# Designing a minibinder against an MD-2-related lipid-recognition protein

Target sequence: MLPLLLAFLALSVKAQNTVRDCSSGKSLFTFVSGSLLPSPVVPGENATLSLSAEIPAGTTVADGTAKYSLSFNGIPFSPTTEDLCSQVACPLVAGPYTNSSVSVFPTGVSGKLVTKIQWFDDASTLLLCTEVTTKV

Starting binder sequence: QEEDEEDMEEFLEMFMENPEDSREIIERLMELARFILRLFMGGGSSSSDSEEEKKEKMEKKAEKMMDDFEERLEERLEELYEERYLRRRQ

Predicted starting complex, target first:
């Protein structure tokens, strides 16, 4: 019966990870896609972050910074910065860009984690803004 | 979204009702900060640092991230305690 199939759609409203563009169209690179898998994360097991972007023609980025802004249940951590090229393989050059990273998700936490990652070049141009949201 | 006030209040109440558990929760939030750092610091760059040097740098960074969080948490707990426990005892 069709009505019975609609009942299992309630299971699809479980919290899922999102990875989205937070640049409001103002970044030099074009966000293409991102994911944090598995969705939802499994505490104590690997979580894989994947990002795809398009770097415009004529672009070479050899220096910059990466800024991380983290909050848990709406309570912010101190933002932190790293050298961009310690985080990614530089130089970043025109064309498709892809990257993935893996880490073990901790056990014993529940709540909403929001992480915003912004890349800047050495002239403070916003290259990419990525916002990752997970709820465990 | 940013409207997690109900989740925050439930979280804060758990701290107030279970003060022994609060230390464990803080330690688990440190692990969360470490998770984020590991996820983004492993982005394909090769480093000359030893594994021990990488762990030490990550730990210092995680502690620094937690400083602001702990301060704001304590403020929120104090506000909740004043609203619920001092008013009742007065």
């Amino acid at each position: 019966m069709l009505p019975l199939l609609l009942a299992f759609l309630a299971l699809s409203v479980k919290a899922q990870n999102t990875v989205r563009d937070c640049s409001s169209g103002k970044s030099l690179f074009t966000f293409v896609s991102g994911s944090l898998l598995p969705s939802p994360v499994v505490p104590g097991e690997n979580a894989t972050l994947s990002l795809s972007a398009e770097i415009p023609a004529g672009t070479t980025v050899a220096d910059g910074t990466a800024k991380y802004s983290l909050s848990f249940n709406g309570i912010p951590f101190s933002p932190t910065t790293e050298d961009l090229c310690s985080q990614v393989a530089c130089p970043l050059v025109a064309g498709p860009y892809t990257n993935s990273s893996v880490s073990v998700f901790p056990t014993g936490v529940s709540g909403k984690l929001v992480t915003k990652i912004q890349w800047f070049d050495d002239a403070s141009t916003l290259l990419l803004c990525t916002e990752v949201t997970t709820k465990v | 979204q940013e409207e997690d006030e109900e989740d925050m209040e439930e979280f804060l109440e758990m701290f107030m009702e279970n003060p022994e558990d609060s230390r464990e929760i803080i330690e688990r939030l440190m692990e969360l900060a470490r998770f984020i750092l590991r996820l983004f610091m492993g982005g394909g760059s090769s480093s000359s640092d030893s594994e021990e040097e990488k762990k030490e740098k990550m730990e210092k960074k995680a502690e620094k991230m937690m400083d602001d969080f702990e301060e704001r948490l304590e403020e929120r707990l104090e506000e909740l305690y004043e609203e619920r426990y001092l008013r009742r005892r007065q």

## The site

The target is an MD-2-related lipid-recognition domain-containing protein from a viral metagenome, and the binder is a 90-residue, three-helix minibinder. Binder helix 2 lies against a largely hydrophobic surface that includes target L49, L70, F105 and L113. Helices 1 and 3 flank the target stretch from F72 to S78.

All structures and effects here are computed rather than measured, with each outcome coming from a comparison of predicted interfaces. Every trial edits the binder and is judged against the reference, the best design so far, beginning with the starting sequence.

## Helix 3 and the target's F77 loop

Q: Trial 1 makes G42→V and M65→F. Loop residue G42 has no lasting target contact. M65, in helix 3, packs against target L70, F77 and T80 and shares a backbone hydrogen bond with S78. What happens?

A: The pair is predicted to diminish binding and is dropped. V42 only grazes target Q87, while F65 keeps L70 and F77 but loses T80 and the hydrogen bond. A rigid ring may fit here less easily than flexible methionine, though the valine could also contribute.

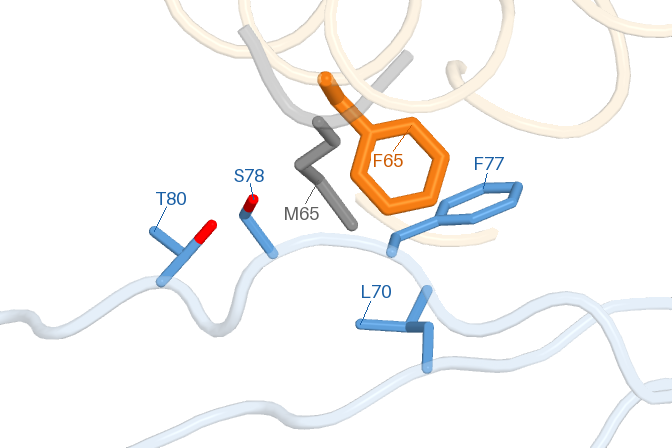
M65→F near target L70, F77, S78 and T80, with the old side chain gray, the new one orange and target residues blue. Throughout, dashed lines are the polar contacts of just the one model drawn; only those that persist from model to model count as bonds in the text.

Q: Trial 2 makes M66→I and L73→W in helix 3. M66 rests on target F77, and L73 brushes target I75. How does the interface respond?

A: The modelled interface deteriorates, so the reference stays. I66 still meets F77 and W73 packs on I75, but binder L32 loses target L113. The new shapes may shift helix 2, although the contacts give no clear explanation.

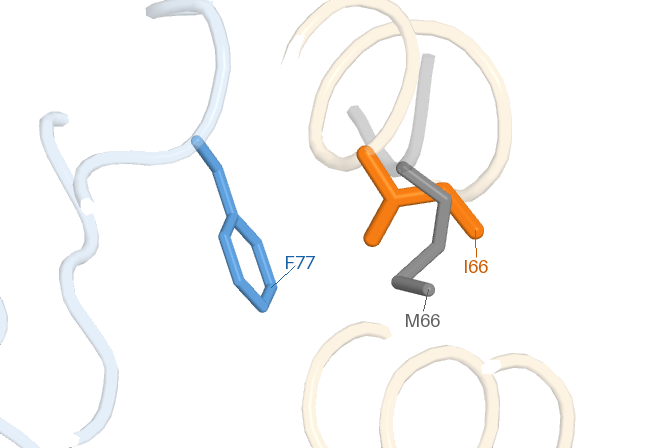
M66→I beside target F77.

## Helix 2 and the neighboring contacts

Q: Trial 3 makes L29→T, F35→W and F40→I in helix 2. L29 touches target F72, F35 covers target A47 and S103 through P106, and F40 meets target L49, Y68 and I117. What is the result?

A: These edits are predicted to boost binding, and all three enter the reference. T29 keeps F72, and I40 keeps Y68 and I117. W35 gives up V104 but reaches target L36, L113 and T134 and hydrogen-bonds to the S103 backbone. Tryptophan's broader ring and NH donor plausibly help, but this trial cannot divide the credit.

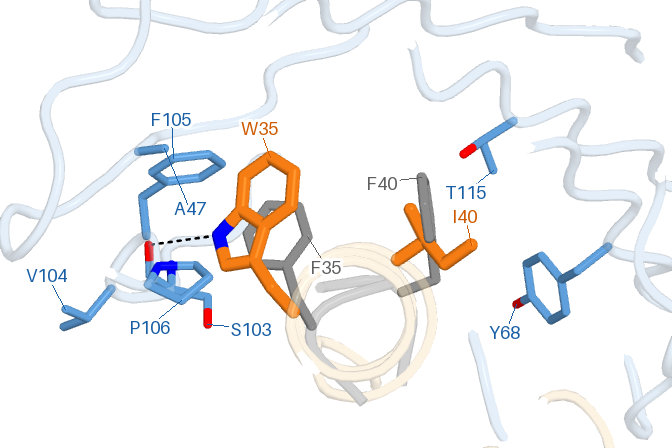
F35→W and F40→I among target A47, Y68, S103, F105 and P106.

Q: Trial 4 makes D7→N in helix 1 and E31→F in helix 2. D7 forms a salt bridge with target K112, and E31 lies against target P106. How do they fare?

A: The calculation disfavors them, and neither is kept. Neutral N7 only skims target N73 and K112, while F31 finds no partner beyond P106. Binder D4 picks up a bridge to K112, but losing two negative charges for no new packing partner may still be costly.

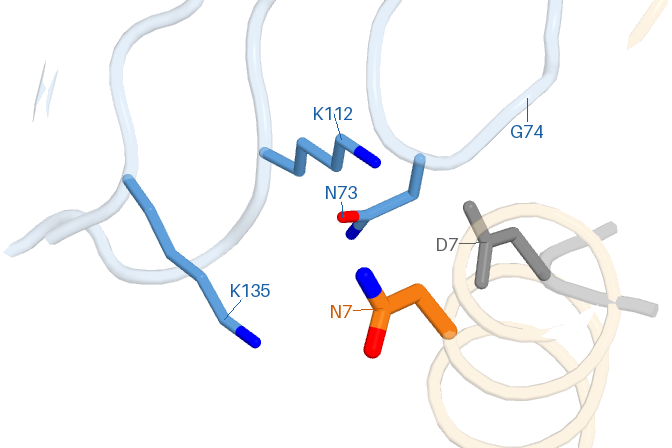
D7→N near target N73, G74, K112 and K135.

Q: Trial 5 makes I36→M in helix 2 and S45→G in the following loop. I36 packs against target L70, L113 and T115, and S45 grazes target A89. What follows?

A: The modelled interface improves, and both edits are carried forward. M36 keeps the same partners, G45 lies lightly along target C85 through A89, and binder S46 gains a backbone hydrogen bond with C85. Methionine may adapt better to the hydrophobic surface, or glycine may let the loop settle.

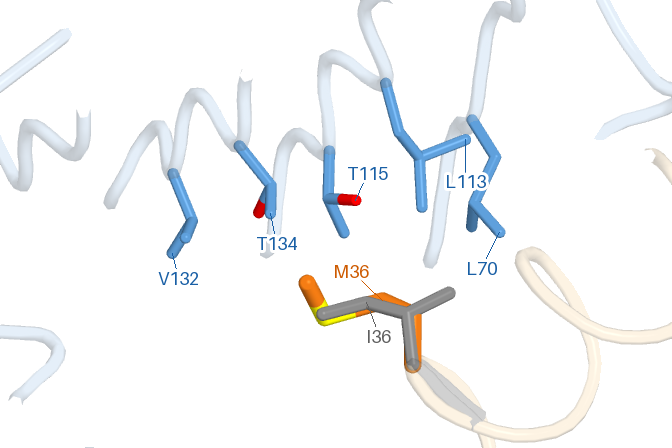
I36→M near target L70, L113 and T115.

Q: Trial 6 makes D7→E and W35→F. D7 pairs with target K112, and W35 spans target L36, A47, S103, F105, P106 and T134. What is the effect?

A: The edits are predicted to impair binding and are set aside. E7 preserves the salt bridge, though binder E3 loses its own to K112. F35 gains target V104 but no longer reaches L36 or T134, suggesting that the smaller ring underfills this site.

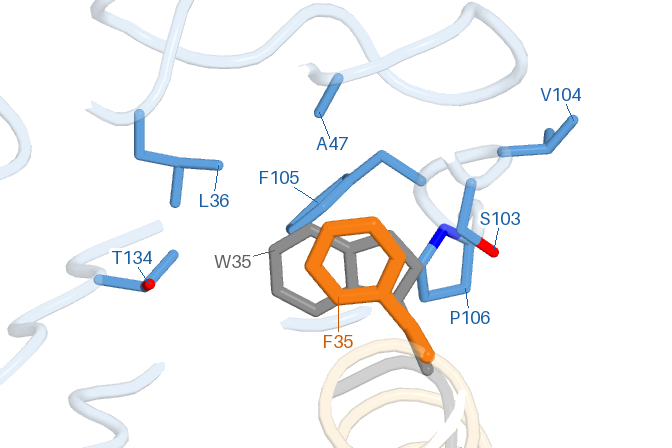
W35→F among target L36, A47, S103, F105, P106 and T134.

## Helix 1 and its partners around target F72

Q: Trial 7 makes D4→T and F11→M in helix 1. D4 lightly touches target N73, G74 and K112, while F11 packs against target F72, N73 and I75. Does the prediction change?

A: The calculation disfavors the pair, and the reference stands. T4 packs on N73, but M11 retains only F72. Binder D7 loses its salt bridge, and binder M8 its backbone bond to N73. Either the ring or the charge may have helped position helix 1.

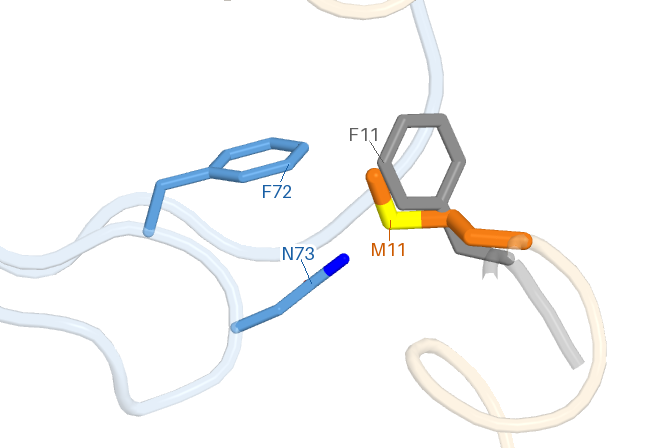
F11→M near target F72 and N73, with the old binder laid onto the new pose.

Q: Trial 8 makes M8→R, D68→I and F69→D. M8 packs on target G74 and I75 and shares a backbone bond with N73. In helix 3, D68 hydrogen-bonds to target S78, and F69 covers target F72, I75 and F77. What comes of this?

A: The modelled interface deteriorates sharply, and all three are dropped. R8 keeps its predecessor's contacts and adds a hydrogen bond to the G74 backbone. I68 hardly reaches S78, while D69 takes over bonding to S78 but leaves F72 and I75. Putting a charge into this hydrophobic cluster is a likely cost, though it is not isolated.

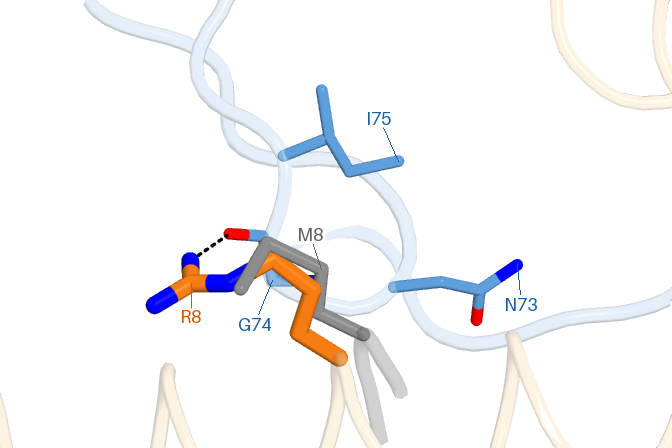
M8→R beside target N73, G74 and I75.

Q: Trial 9 makes D7→E and L32→M. D7 bridges to target K112, and L32, in helix 2, sits among target F72, F105, V109 and L113. How do they compare?

A: Predicted binding is essentially unchanged, so the reference remains. E7 pairs with both K112 and target K135, and M32 adds target T134. Both edits preserve the original chemistry and appear tolerated, but extra contacts do not guarantee a gain.

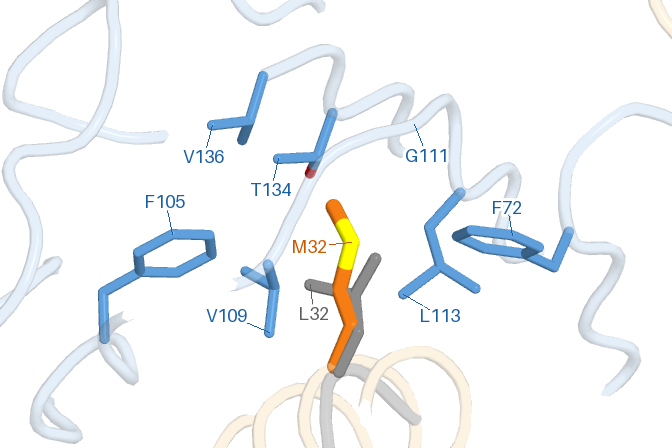
L32→M among target F72, F105, V109, L113 and T134.

Q: Trial 10 makes M8→K and W35→F. M8 contacts target N73 through I75, and W35 stretches from target L36 and A47 across F105 to T134. What is predicted?

A: The pair is predicted to diminish binding and is not kept. K8 holds G74 and I75 but loses the backbone bond to N73. F35 again misses L36 and T134. The same loss alongside different companion edits strengthens the case for tryptophan.

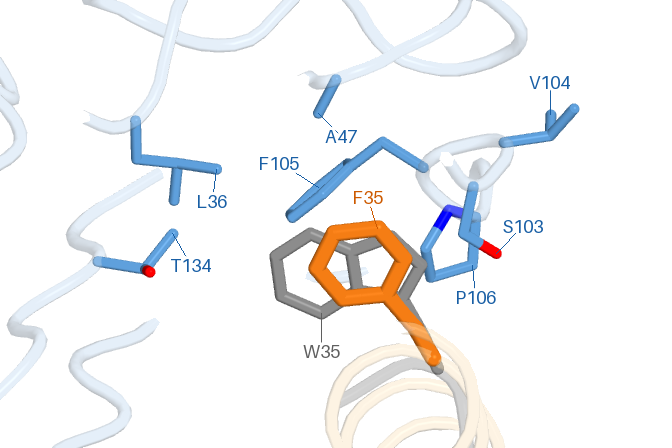
W35→F near target L36, A47, V104, F105 and T134.

## Helix 2, the connecting loop and helix 3

Q: Trial 11 makes L39→I and I40→P at the end of helix 2. L39 packs against target L49 and S101 through S103, and its backbone hydrogen-bonds to S101. I40 meets target Y68 and I117. What happens?

A: The calculation strongly disfavors these edits, and both are discarded. I39 keeps only L49 and S103. P40 takes over the bond to S101 but loses its packing, and binder M41 leaves target Y68 and E82. Proline lacks a backbone NH and may distort the helix end, while isoleucine's branching may add to the misfit.

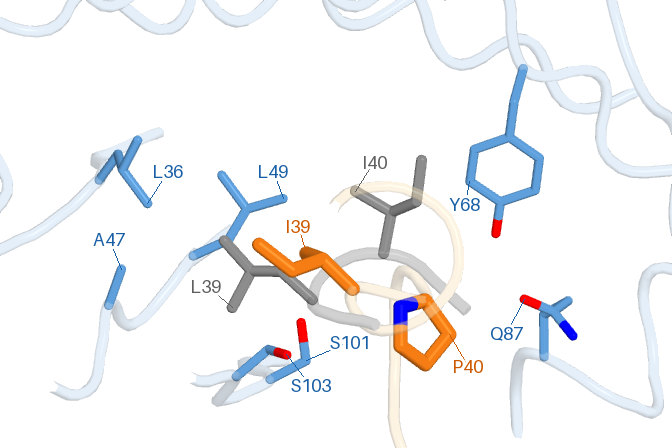
L39→I and I40→P near target L49, Y68, S101 and S103.

Q: Trial 12 makes G45→D and S46→G in the loop. G45 skims target C85 through A89, and S46 shares a backbone bond with C85. What is the outcome?

A: The modelled interface holds level, and the reference is retained. Both new residues make only glancing contact, and the C85 bond disappears. This suggests that neither that bond nor glycine at 45 is essential.

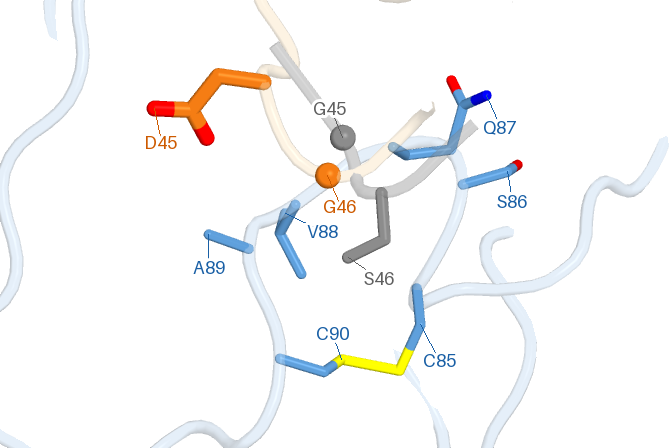
G45→D and S46→G along target C85 through C90.

Q: Trial 13 makes L32→F and F69→M. L32 contacts target F72, F105, V109 and L113, while F69 covers target F72, I75 and F77. How does this combination fare?

A: It is predicted to impair binding and is dropped. F32 extends to target S110, G111, T134 and V136. M69, however, loses I75, and binder D68 loses its hydrogen bond to target S78. As in trial 8, removing the ring at 69 may be costly, so F32 cannot be judged separately.

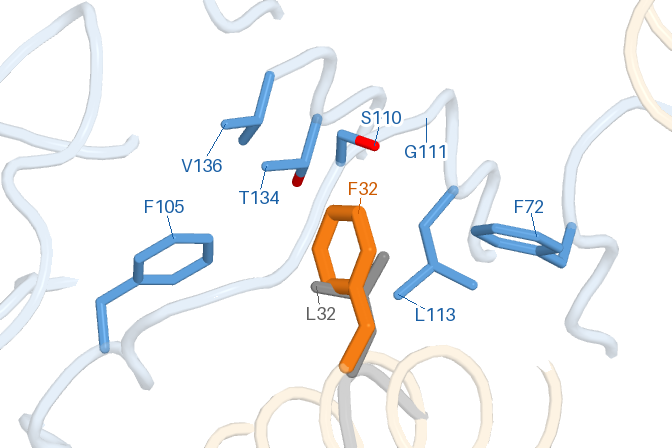
L32→F among target F72, F105, S110, G111, L113, T134 and V136.

Q: Trial 14 makes L32→F and A33→L in helix 2. L32 lies among target F72, F105, V109 and L113, and A33 touches target F77. What results?

A: The pair is predicted to boost binding greatly and becomes the reference. F32 adds target S110, T134 and V136, L33 packs on F77, and binder W35 and R38 gain hydrogen bonds to target S103. The larger side chains probably fill spare hydrophobic space. The contrast with trial 13 could reflect adding L33, keeping F69, or both.

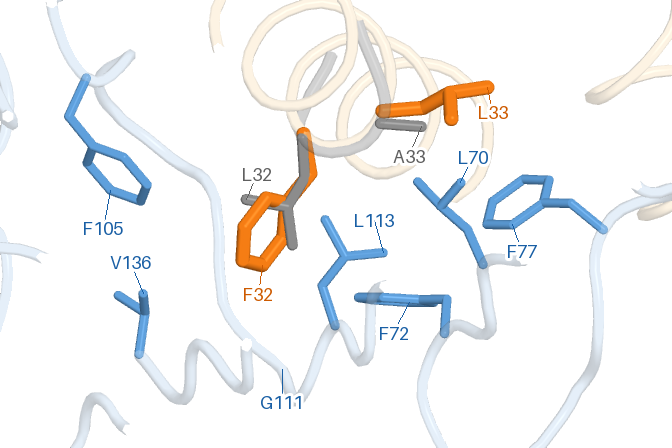
L32→F and A33→L near target F72, F77, F105, L113 and V136.

Q: Trial 15 makes G44→E in the loop and K57→H in helix 3. G44 shares a backbone bond with target Q87, and K57 has no persistent target partner. What changes?

A: Predicted binding stays about the same, and the edits are not adopted. E44 loses the Q87 bond, while H57 packs against and hydrogen-bonds to target E82. These changes may cancel, or both may matter little.

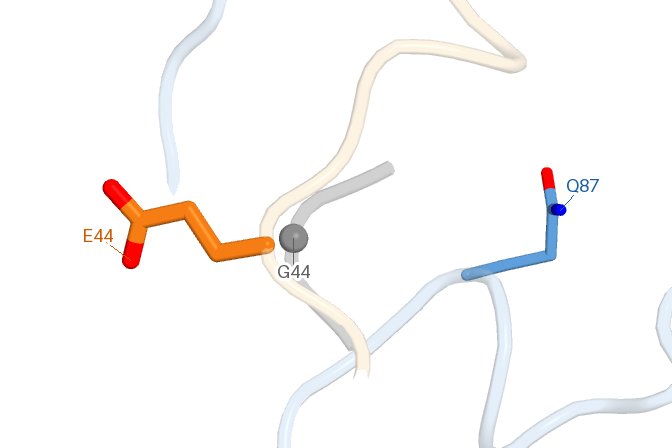
G44→E beside target Q87.

Q: Trial 16 makes S47→Q in the loop, with M65→L and R76→K in helix 3. M65 packs against target F77 and T80, while the other two lack steady target contacts. What is the effect?

A: The calculation shows no clear preference, so the reference stays. Q47 and K76 remain unengaged, and L65 keeps F77 and T80 while adding target S78. Leucine seems an adequate aliphatic substitute for methionine.

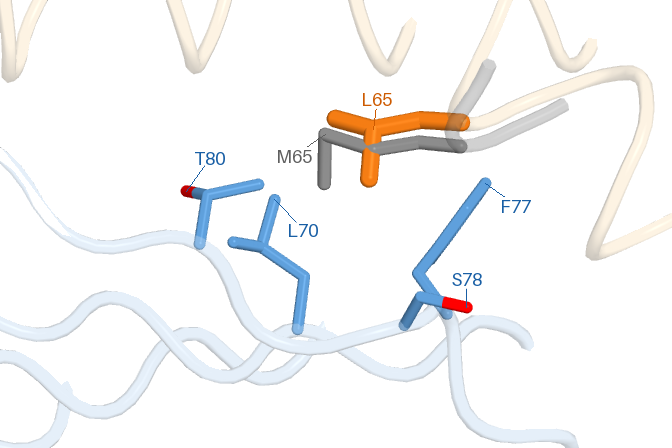
M65→L near target L70, F77, S78 and T80.

## The whole interface

The best design comes from trial 14 and carries L29→T, L32→F, A33→L, F35→W, I36→M, F40→I and S45→G. Its modelled interface is confident, and it is predicted to bind far better than the start.

Final binder sequence: QEEDEEDMEEFLEMFMENPEDSREIIERTMEFLRWMLRLIMGGGGSSSDSEEEKKEKMEKKAEKMMDDFEERLEERLEELYEERYLRRRQ

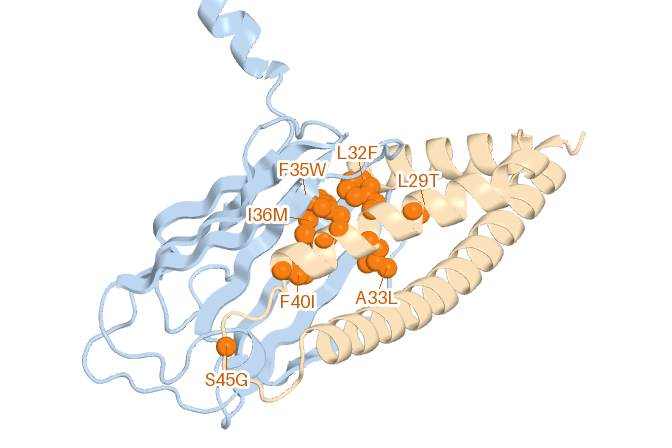
The final complex, with the target pale blue, the binder pale orange and side chains that differ from the start as orange spheres.

## What this target wants

The predictions favor a well-filled hydrophobic face on binder helix 2. Phenylalanine at 32, paired with leucine at 33, covers target F72, F77, F105 and L113. Tryptophan at 35 spans target L36, F105 and T134 and can hydrogen-bond to the S103 backbone. Aliphatic residues at 36, 39 and 40 complete the face against target L70, L49 and Y68.

On the flanks, the predictions favor keeping binder F11 and F69 against target F72 and I75, methionine at 8, methionine or leucine at 65, and acidic helix 1 residues near target K112. Binder loop positions 44 to 47 appear tolerant.

The calculation disfavors designs with a smaller ring at 35, no ring at 11 or 69, a ring at 65 or no charge at 7, and especially those with proline at 40 or aspartate at 69. Because every trial combines edits, each of these single-position preferences remains an inference.